# A nanobody against a bacterial DUF2249 domain

The target is a bacterial DUF2249 domain-containing protein, or possibly one domain of it, with this sequence: MNIEDRIILDVRNIIPRERHPKIFNTFDGLRAGEMMVLINDHDPKPLKYQLEAERPGQMEWKYIEQGPDIWKVEIVKK

The starting binder is a nanobody (VHH) of 113 residues: DVQLQASGGGSVQAGGSLRLSCVASQNISSFNFVGWYRQVPGSQRERVALIVDGITNYAGSVEGRFTISRDNAKNSIYLQMNNLKPEDSAVYYCRAYNSGDYWGQGTQVTVSS

Backbone model:
Amino acid sequence: MNIEDRIILDVRNIIPRERHPKIFNTFDGLRAGEMMVLINDHDPKPLKYQLEAERPGQMEWKYIEQGPDIWKVEIVKK
Amino acid sequence: DVQLQASGGGSVQAGGSLRLSCVASQNISSFNFVGWYRQVPGSQRERVALIVDGITNYAGSVEGRFTISRDNAKNSIYLQMNNLKPEDSAVYYCRAYNSGDYWGQGTQVTVSS
Repeated sequence: MNIEDRIILDVRNIIPRERHPKIFNTFDGLRAGEMMVLINDHDPKPLKYQLEAERPGQMEWKYIEQGPDIWKVEIVKK
Repeated sequence: DVQLQASGGGSVQAGGSLRLSCVASQNISSFNFVGWYRQVPGSQRERVALIVDGITNYAGSVEGRFTISRDNAKNSIYLQMNNLKPEDSAVYYCRAYNSGDYWGQGTQVTVSS
């Protein structure tokens, strides 16, 4: 699977309180082996902890770009 | 309990267009994850186009050629497919997901060169 086949979710134009629900809704609909790229304007590390806690064993997390202005994370559904 | 009926497939020459429709048996306004997938024999179903919480996503191979839309008043999900290529030939499945995961029966698209 290459980068062009990944679901891109850019939340930079979404109001902050709606970001986590949209990210979770996207993640929950991924099928095993599918992945998404999250694009955010801040480090989404709190989301990583929340996903680990609420969806244990279901995801792999890899930073692709680590700011300062643009943060990109590849999130894989196991 | 939710049934999806896919239609609009057919045979078309390369460069042609088709519009797929998917009608749900119930109101789908509460389904925040809807989309279209496709499958060729011997492969897994692959994502084509999704709407997730109003945000559209396309596979790179179809971006700029395909457009997904939904009409909650008609309980329908659509896929407009333009500039079709032989590689687009597949069975196309619509999907609606929230806590349940519902799939249409599929509609065949065949693009000949």

## The site

The site spans the target's helical residues E4 and D5, a strand carrying I7, I8 and L9, and a helical surface from P21 to G29 that leads into the loop at R31. The binder's CDR2 lies against the strand and that surface, CDR1 meets target N25 and G29, and CDR3 reaches D28 and G29. Framework residues R45 and R47 hydrogen-bond to the flanks. Numbering is sequential along each chain and follows no antibody scheme.

All structures and outcomes here are a computer model's predictions, and none is measured. Each candidate carries substitutions in the binder and is compared with the reference, the best design so far.

## CDR2 along the helix and strand

The first candidate changes V to I at position 52 and D to L at position 53, both in CDR2. The pair is predicted to be advantageous and becomes the reference. Binder I52 rests on target T26, as valine did. D53 hydrogen-bonded to target K22 and N25, whereas L53 makes nonpolar contact with L9 and K22. Binder I55 also reaches target D10, while N32 loses its packing on N25 and Y97 its bond to D28. Greater hydrophobic burial may outweigh the lost bonds, but neither substitution can be credited alone.

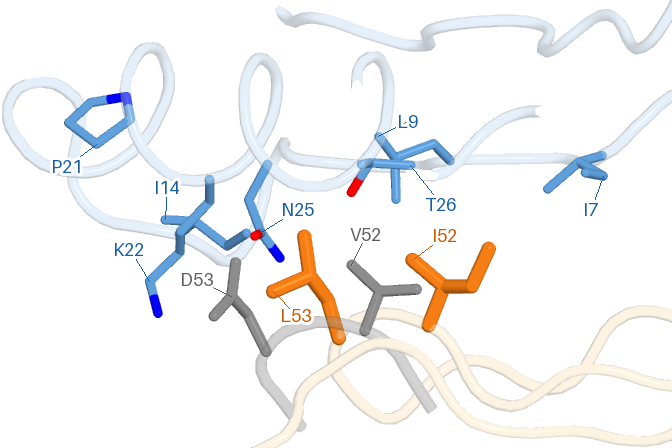
V to I at 52 and D to L at 53 near target L9, K22, N25 and T26, with old side chains gray, new ones orange and target residues blue. Here and below, any dashes link polar atoms that lie close in one sampled model; the text goes by what most predictions agree on, which may be fewer bonds.

Next, CDR2 changes N to D at position 57. This is predicted to be severely damaging, and the model cannot place the binder with confidence. Binder N57 lies against target I7 and I8 and hydrogen-bonds to the I8 backbone. Aspartate has a similar shape but lacks the amide donor, and its charge is probably costly to bury beside isoleucines.

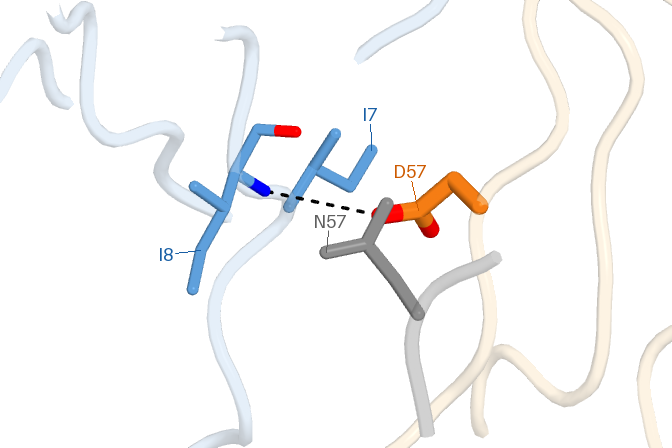
N to D at 57, beside target I7 and I8.

Another candidate combines N to F at position 57 with A to R at position 59, also in CDR2. The predicted effect is strongly damaging. Binder F57 gives up the bond to target I8 and covers I7 and L9. Where A59 only grazed target E4, R59 forms salt bridges with E4 and D5. Elsewhere, binder I52 and L53 gain contact with target N25, but F33 leaves T26, Y37 leaves R31 and L53 leaves L9. The new contacts look chemically sensible and do not explain so large a drop.

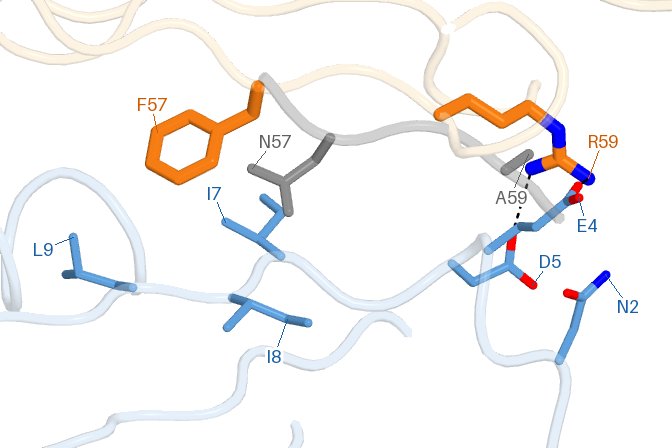
N to F at 57 and A to R at 59, with target E4, D5, I7, I8 and L9.

## CDR3 and CDR2 across the site

Changing A to H at position 59 together with R to N at position 95, in CDR3, is predicted to be very damaging. No reliable binding arrangement emerges. In the reference, binder R95 hydrogen-bonds to the backbone of target G29, and asparagine may be too short to do so. Histidine also adds bulk near target E4, so the cause remains open.

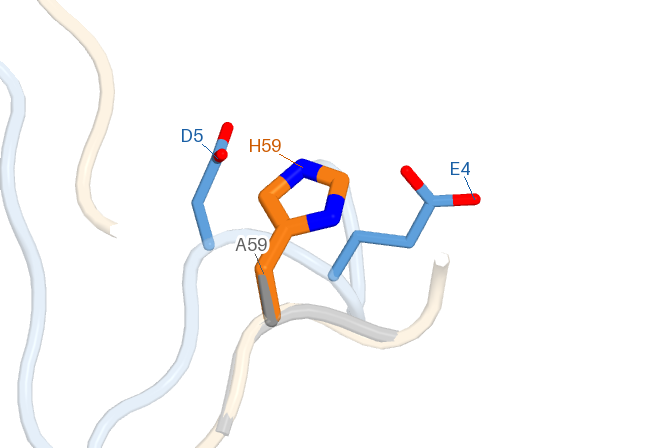
A to H at 59 near target E4 and D5, with the variant laid onto the earlier design's pose.

The next pair is N to Y at position 57 and Y to E at position 97, in CDR3. It is predicted to be heavily damaging, and the binder's placement becomes uncertain. Binder Y97 sits against target D28 and G29, so a glutamate there could be repelled by D28. Replacing N57 also removes the amide that bonds to target I8. Either change could contribute.

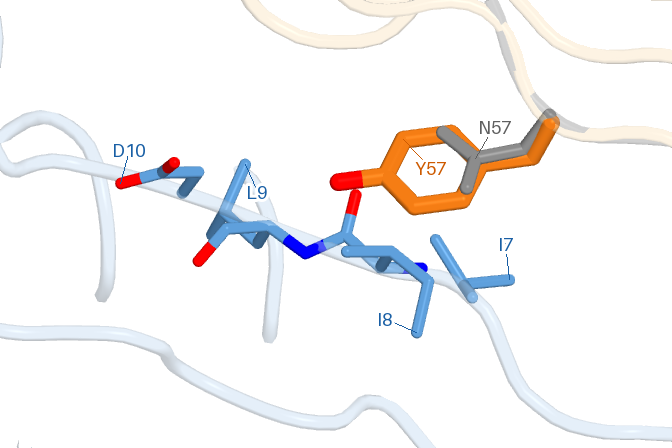
N to Y at 57 near target I7, I8, L9 and D10, with the variant laid onto the earlier design's pose.

With L to I at position 53 and Y to H at position 97, the prediction is again sharply damaging. Binder H97 keeps the contacts with target D28 and G29. I53 trades target L9 for N25 and gains a backbone bond to K22. Meanwhile, binder I55 shifts from target D10 to K22, and N57 loses its bond to I8. Isoleucine branches closer to the backbone than leucine and may reposition CDR2, though the histidine's share is unknown.

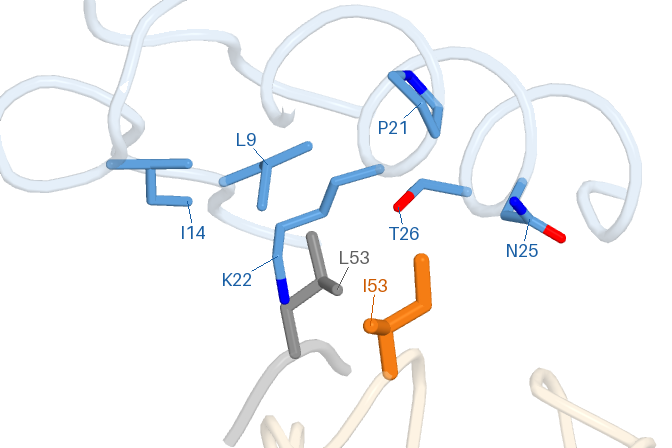
L to I at 53, with target L9, K22, N25 and T26.

A further candidate joins N to F at position 57 with Y to K at position 97. This combination is predicted to be advantageous, and both substitutions enter the reference. Binder F57 again lies over target I7 and L9, a nonpolar patch that should suit an aromatic ring. K97 keeps the contacts with target D28 and G29 and brings positive charge near the aspartate, although no salt bridge appears. Binder N32 and I52 gain packing on target N25, and L53 moves from L9 to P21. Contacts of F33 with T26 and of I55 with D10 disappear. This comparison does not separate the two substitutions.

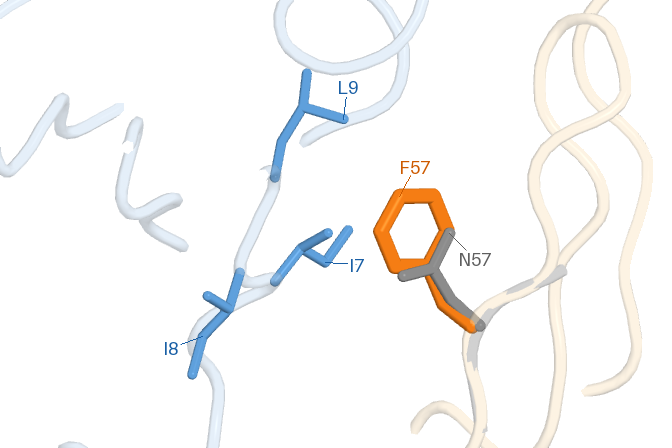
N to F at 57 beside target I7, I8 and L9, with the old binder laid onto the new pose.

On its own, K to N at position 97 is predicted to be severely damaging. The model no longer settles on a binding arrangement. Tyrosine and lysine both reach target D28 and G29. Asparagine is shorter than either and lacks lysine's charge, so reach, charge or both may matter.

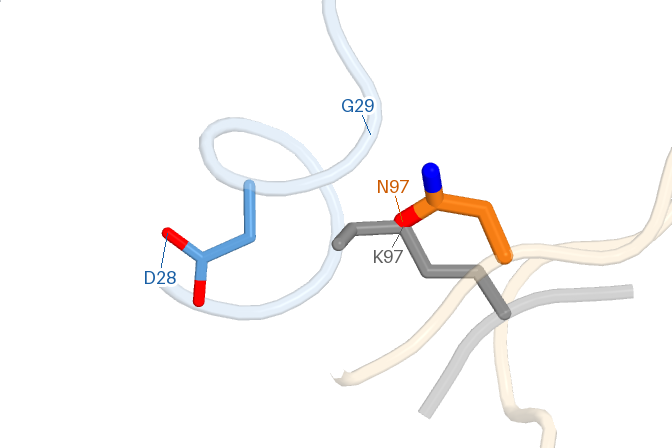
K to N at 97, beside target D28 and G29.

Now A to R at position 59 is tried alone. It is predicted to be advantageous and is carried forward. Alanine has no lasting contact here, whereas arginine lies along target E4 and forms salt bridges with E4 and D5. Framework R47 exchanges a bond to the target's D5 backbone for bonds to the E4 and R6 backbone, and S61 gains a backbone bond to E4. A long, positive side chain plausibly anchors this acidic end of the site.

This design differs from the earlier, unfavorable F57 and R59 candidate only in having K97 in place of Y97. That comparison isolates a large predicted benefit of lysine in this background, and shows how much a substitution's apparent value depends on the rest of the binder.

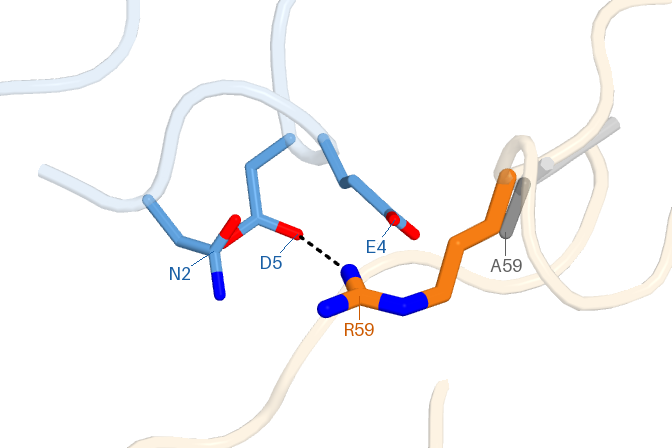
A to R at 59, with target N2, E4 and D5.

## CDR1 and CDR2 around K22 and N25

In CDR1, N to D at position 32 is predicted to be highly damaging and leaves no dependable model of the complex. Binder N32 touches target N25 and hydrogen-bonds to it. Asparagine can both donate and accept hydrogen bonds, while charged aspartate only accepts. Losing that flexibility, or adding negative charge near target D28, could be responsible.

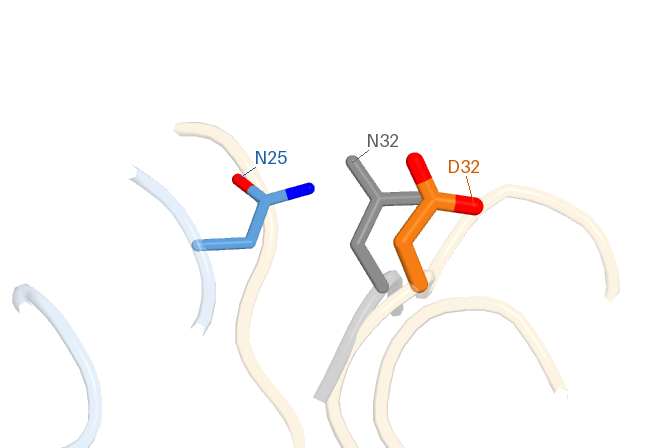
N to D at 32, beside target N25.

The following candidate changes F to L at position 33 in CDR1 and I to Y at position 55 in CDR2. Together they are predicted to be very damaging. Binder L33 still touches target G29, and Y55 keeps K22 while extending to I14. Binder L50, however, comes away from target I7. The larger residue at 55 may displace CDR2, and the smaller one at 33 may cover G29 less well.

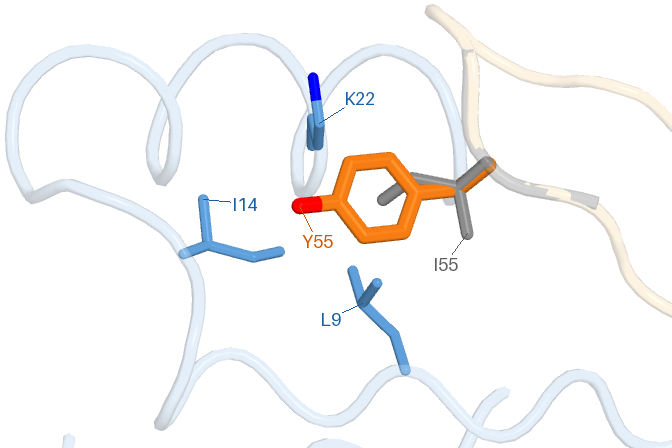
I to Y at 55, with target L9, I14 and K22.

For L to P at position 53, the predicted result is strongly damaging. Binder L53 fits against target P21, K22 and N25, with a backbone bond to K22. Proline only brushes K22 and N25. Binder N32 also loses its packing on N25, and R47 shifts its bonds, gaining a salt bridge to target E34. Proline is compact, restricts the loop and has no backbone NH, which probably makes it a poor match for this helix.

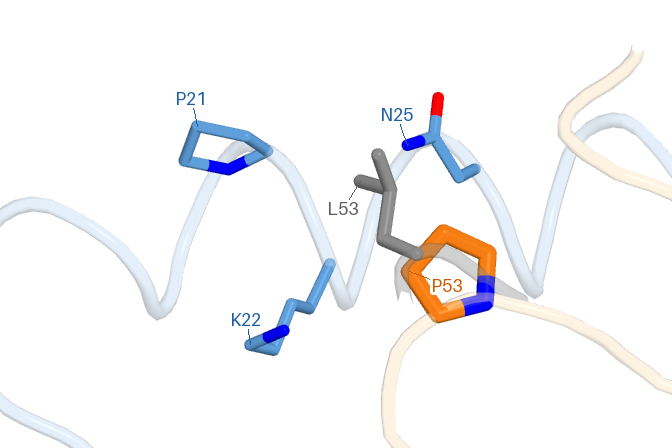
L to P at 53, facing target P21, K22 and N25.

A large, damaging effect is also predicted for N to Q at position 32 with R to H at position 59. The binder cannot be positioned reliably. Glutamine keeps the amide, but its extra length may misalign it with target N25. Histidine is shorter than arginine and mostly neutral, so it is unlikely to preserve the salt bridges to target E4 and D5.

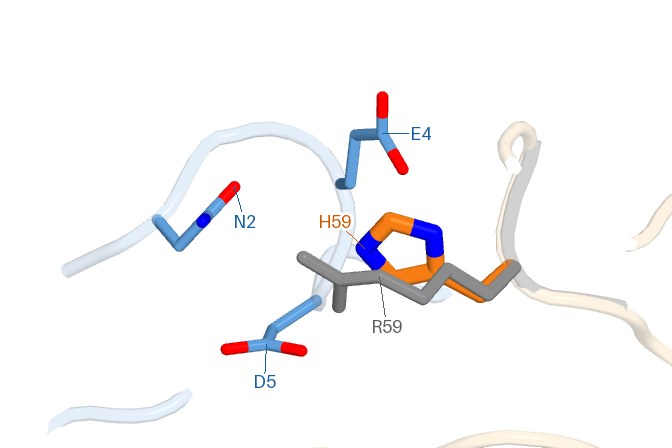
R to H at 59 near target N2, E4 and D5, with the variant laid onto the earlier design's pose.

Next come L to N at position 53 and F to Q at position 57. They are predicted to be heavily damaging. Binder N53 hydrogen-bonds to target K22, N25 and T26 but leaves P21. Q57 bonds to the target's I8 backbone and keeps I7 but leaves L9. Binder I52 also loses its packing on N25, and I55 on K22. The added hydrogen bonds apparently fail to repay the lost nonpolar contact, perhaps because those polar groups must first shed water.

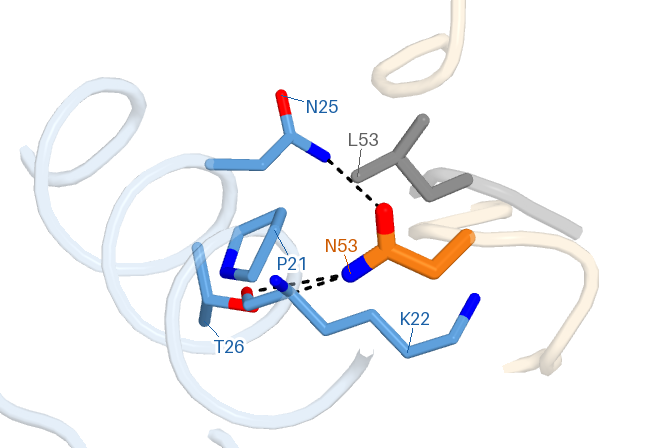
L to N at 53, with target P21, K22, N25 and T26.

Pairing L to E at position 53 with R to V at position 59 is predicted to be severely damaging. Binder E53 retains leucine's contacts and adds a hydrogen bond to target N25, but forms no salt bridge with K22. V59 merely touches target D5. The salt bridges to E4 and D5 vanish, as do the backbone bonds to E4 from binder R47 and S61. Losing that network is a likely cost, though burying glutamate could add to it.

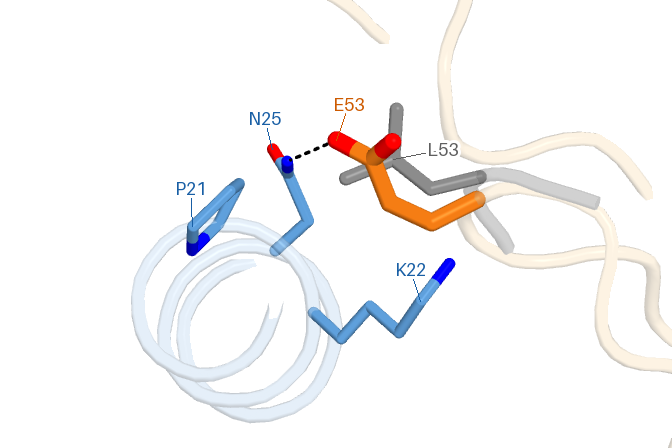
L to E at 53, facing target P21, K22 and N25.

## The strand and the rim of the site

Substituting F to E at position 57 and R to T at position 95 is predicted to be very damaging, and no trustworthy arrangement results. Glutamate would put charge on the nonpolar patch of target I7 and L9. Threonine would relieve the closeness of binder R95 to the similarly charged target R31, but is probably too short to bond to G29. The two effects cannot be separated.

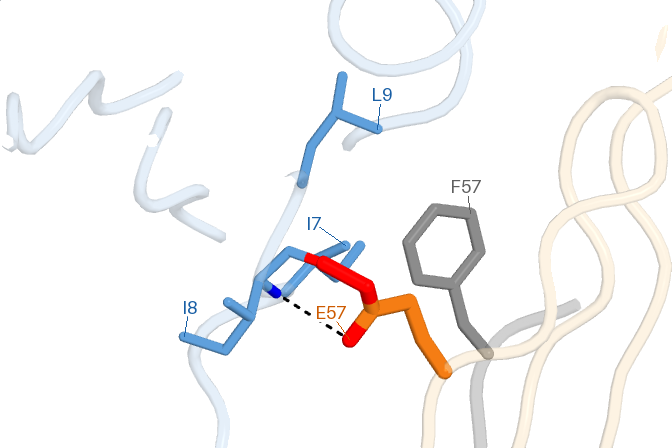
F to E at 57, beside target I7, I8 and L9.

Tried alone, I to Y at position 55 is predicted to be strongly damaging. Tyrosine keeps the contact with target K22, adds I14 and hydrogen-bonds to E18, while binder N32 loses its packing on N25. These contacts hardly account for the size of the drop. The result does show that Y55 is unfavorable without the change at 33, so the effect of L33 remains unknown.

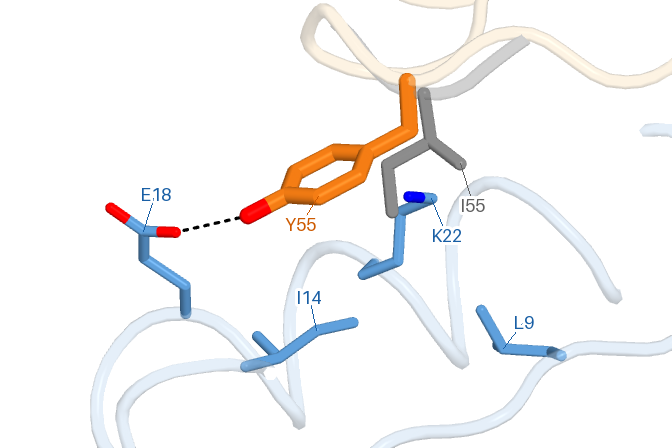
I to Y at 55, with target L9, I14, E18 and K22.

When N to L at position 32 accompanies R to H at position 59, the prediction is severely damaging. The model again finds no convincing placement. Leucine's side chain cannot hydrogen-bond to target N25, and histidine probably gives up the salt bridges to E4 and D5. Histidine at 59 is never tested alone, so its share is unclear.

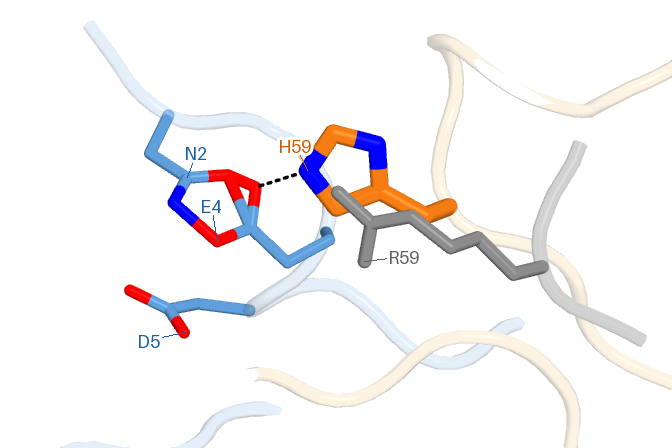
R to H at 59, near target N2, E4 and D5.

## The complex as a whole

The best design carries V to I at position 52, D to L at position 53, N to F at position 57, A to R at position 59 and Y to K at position 97. It is predicted to bind far better than the starting nanobody, and its interface is modelled with confidence.

Its sequence is: DVQLQASGGGSVQAGGSLRLSCVASQNISSFNFVGWYRQVPGSQRERVALIILGITFYRGSVEGRFTISRDNAKNSIYLQMNNLKPEDSAVYYCRAKNSGDYWGQGTQVTVSS

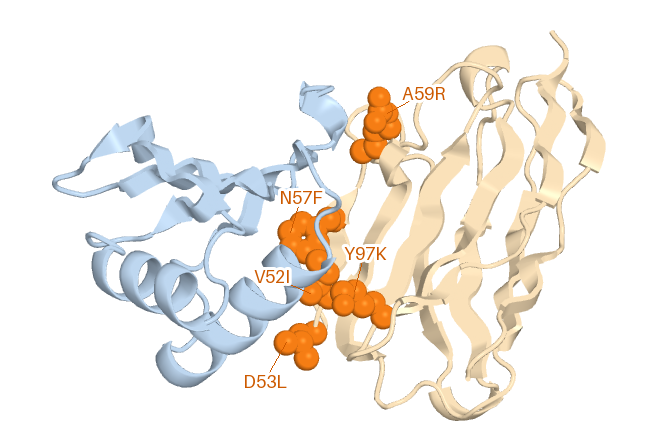
The whole final complex, with the target pale blue, the binder pale orange and side chains that differ from the start as orange spheres.

## What the target asks of a binder

The predictions favor a nonpolar center in CDR2. Binder I52 and L53 cover the target helix from P21 to T26, I55 touches K22, and F57 joins L50 over the strand at I7 and L9. The residues at 52, 53 and 57 arrive in paired substitutions, so their individual benefits are less certain.

On the flanks, the predictions favor long, positive side chains: binder R59 facing target E4 and D5, and K97 beside D28, with the gain from R59 seen only when K97 is present. They also support keeping N32 as a neutral partner for target N25, and the best design retains R95 for the G29 backbone and the framework bonds of R45 and R47.

The clearest choices to avoid, each predicted to be damaging alone, are aspartate at 32 or 57, proline at 53, tyrosine at 55 and asparagine at 97. Paired substitutions further caution against trading the nonpolar center for hydrogen bonds, placing an acid at 97, or shortening the arginines at 59 and 95.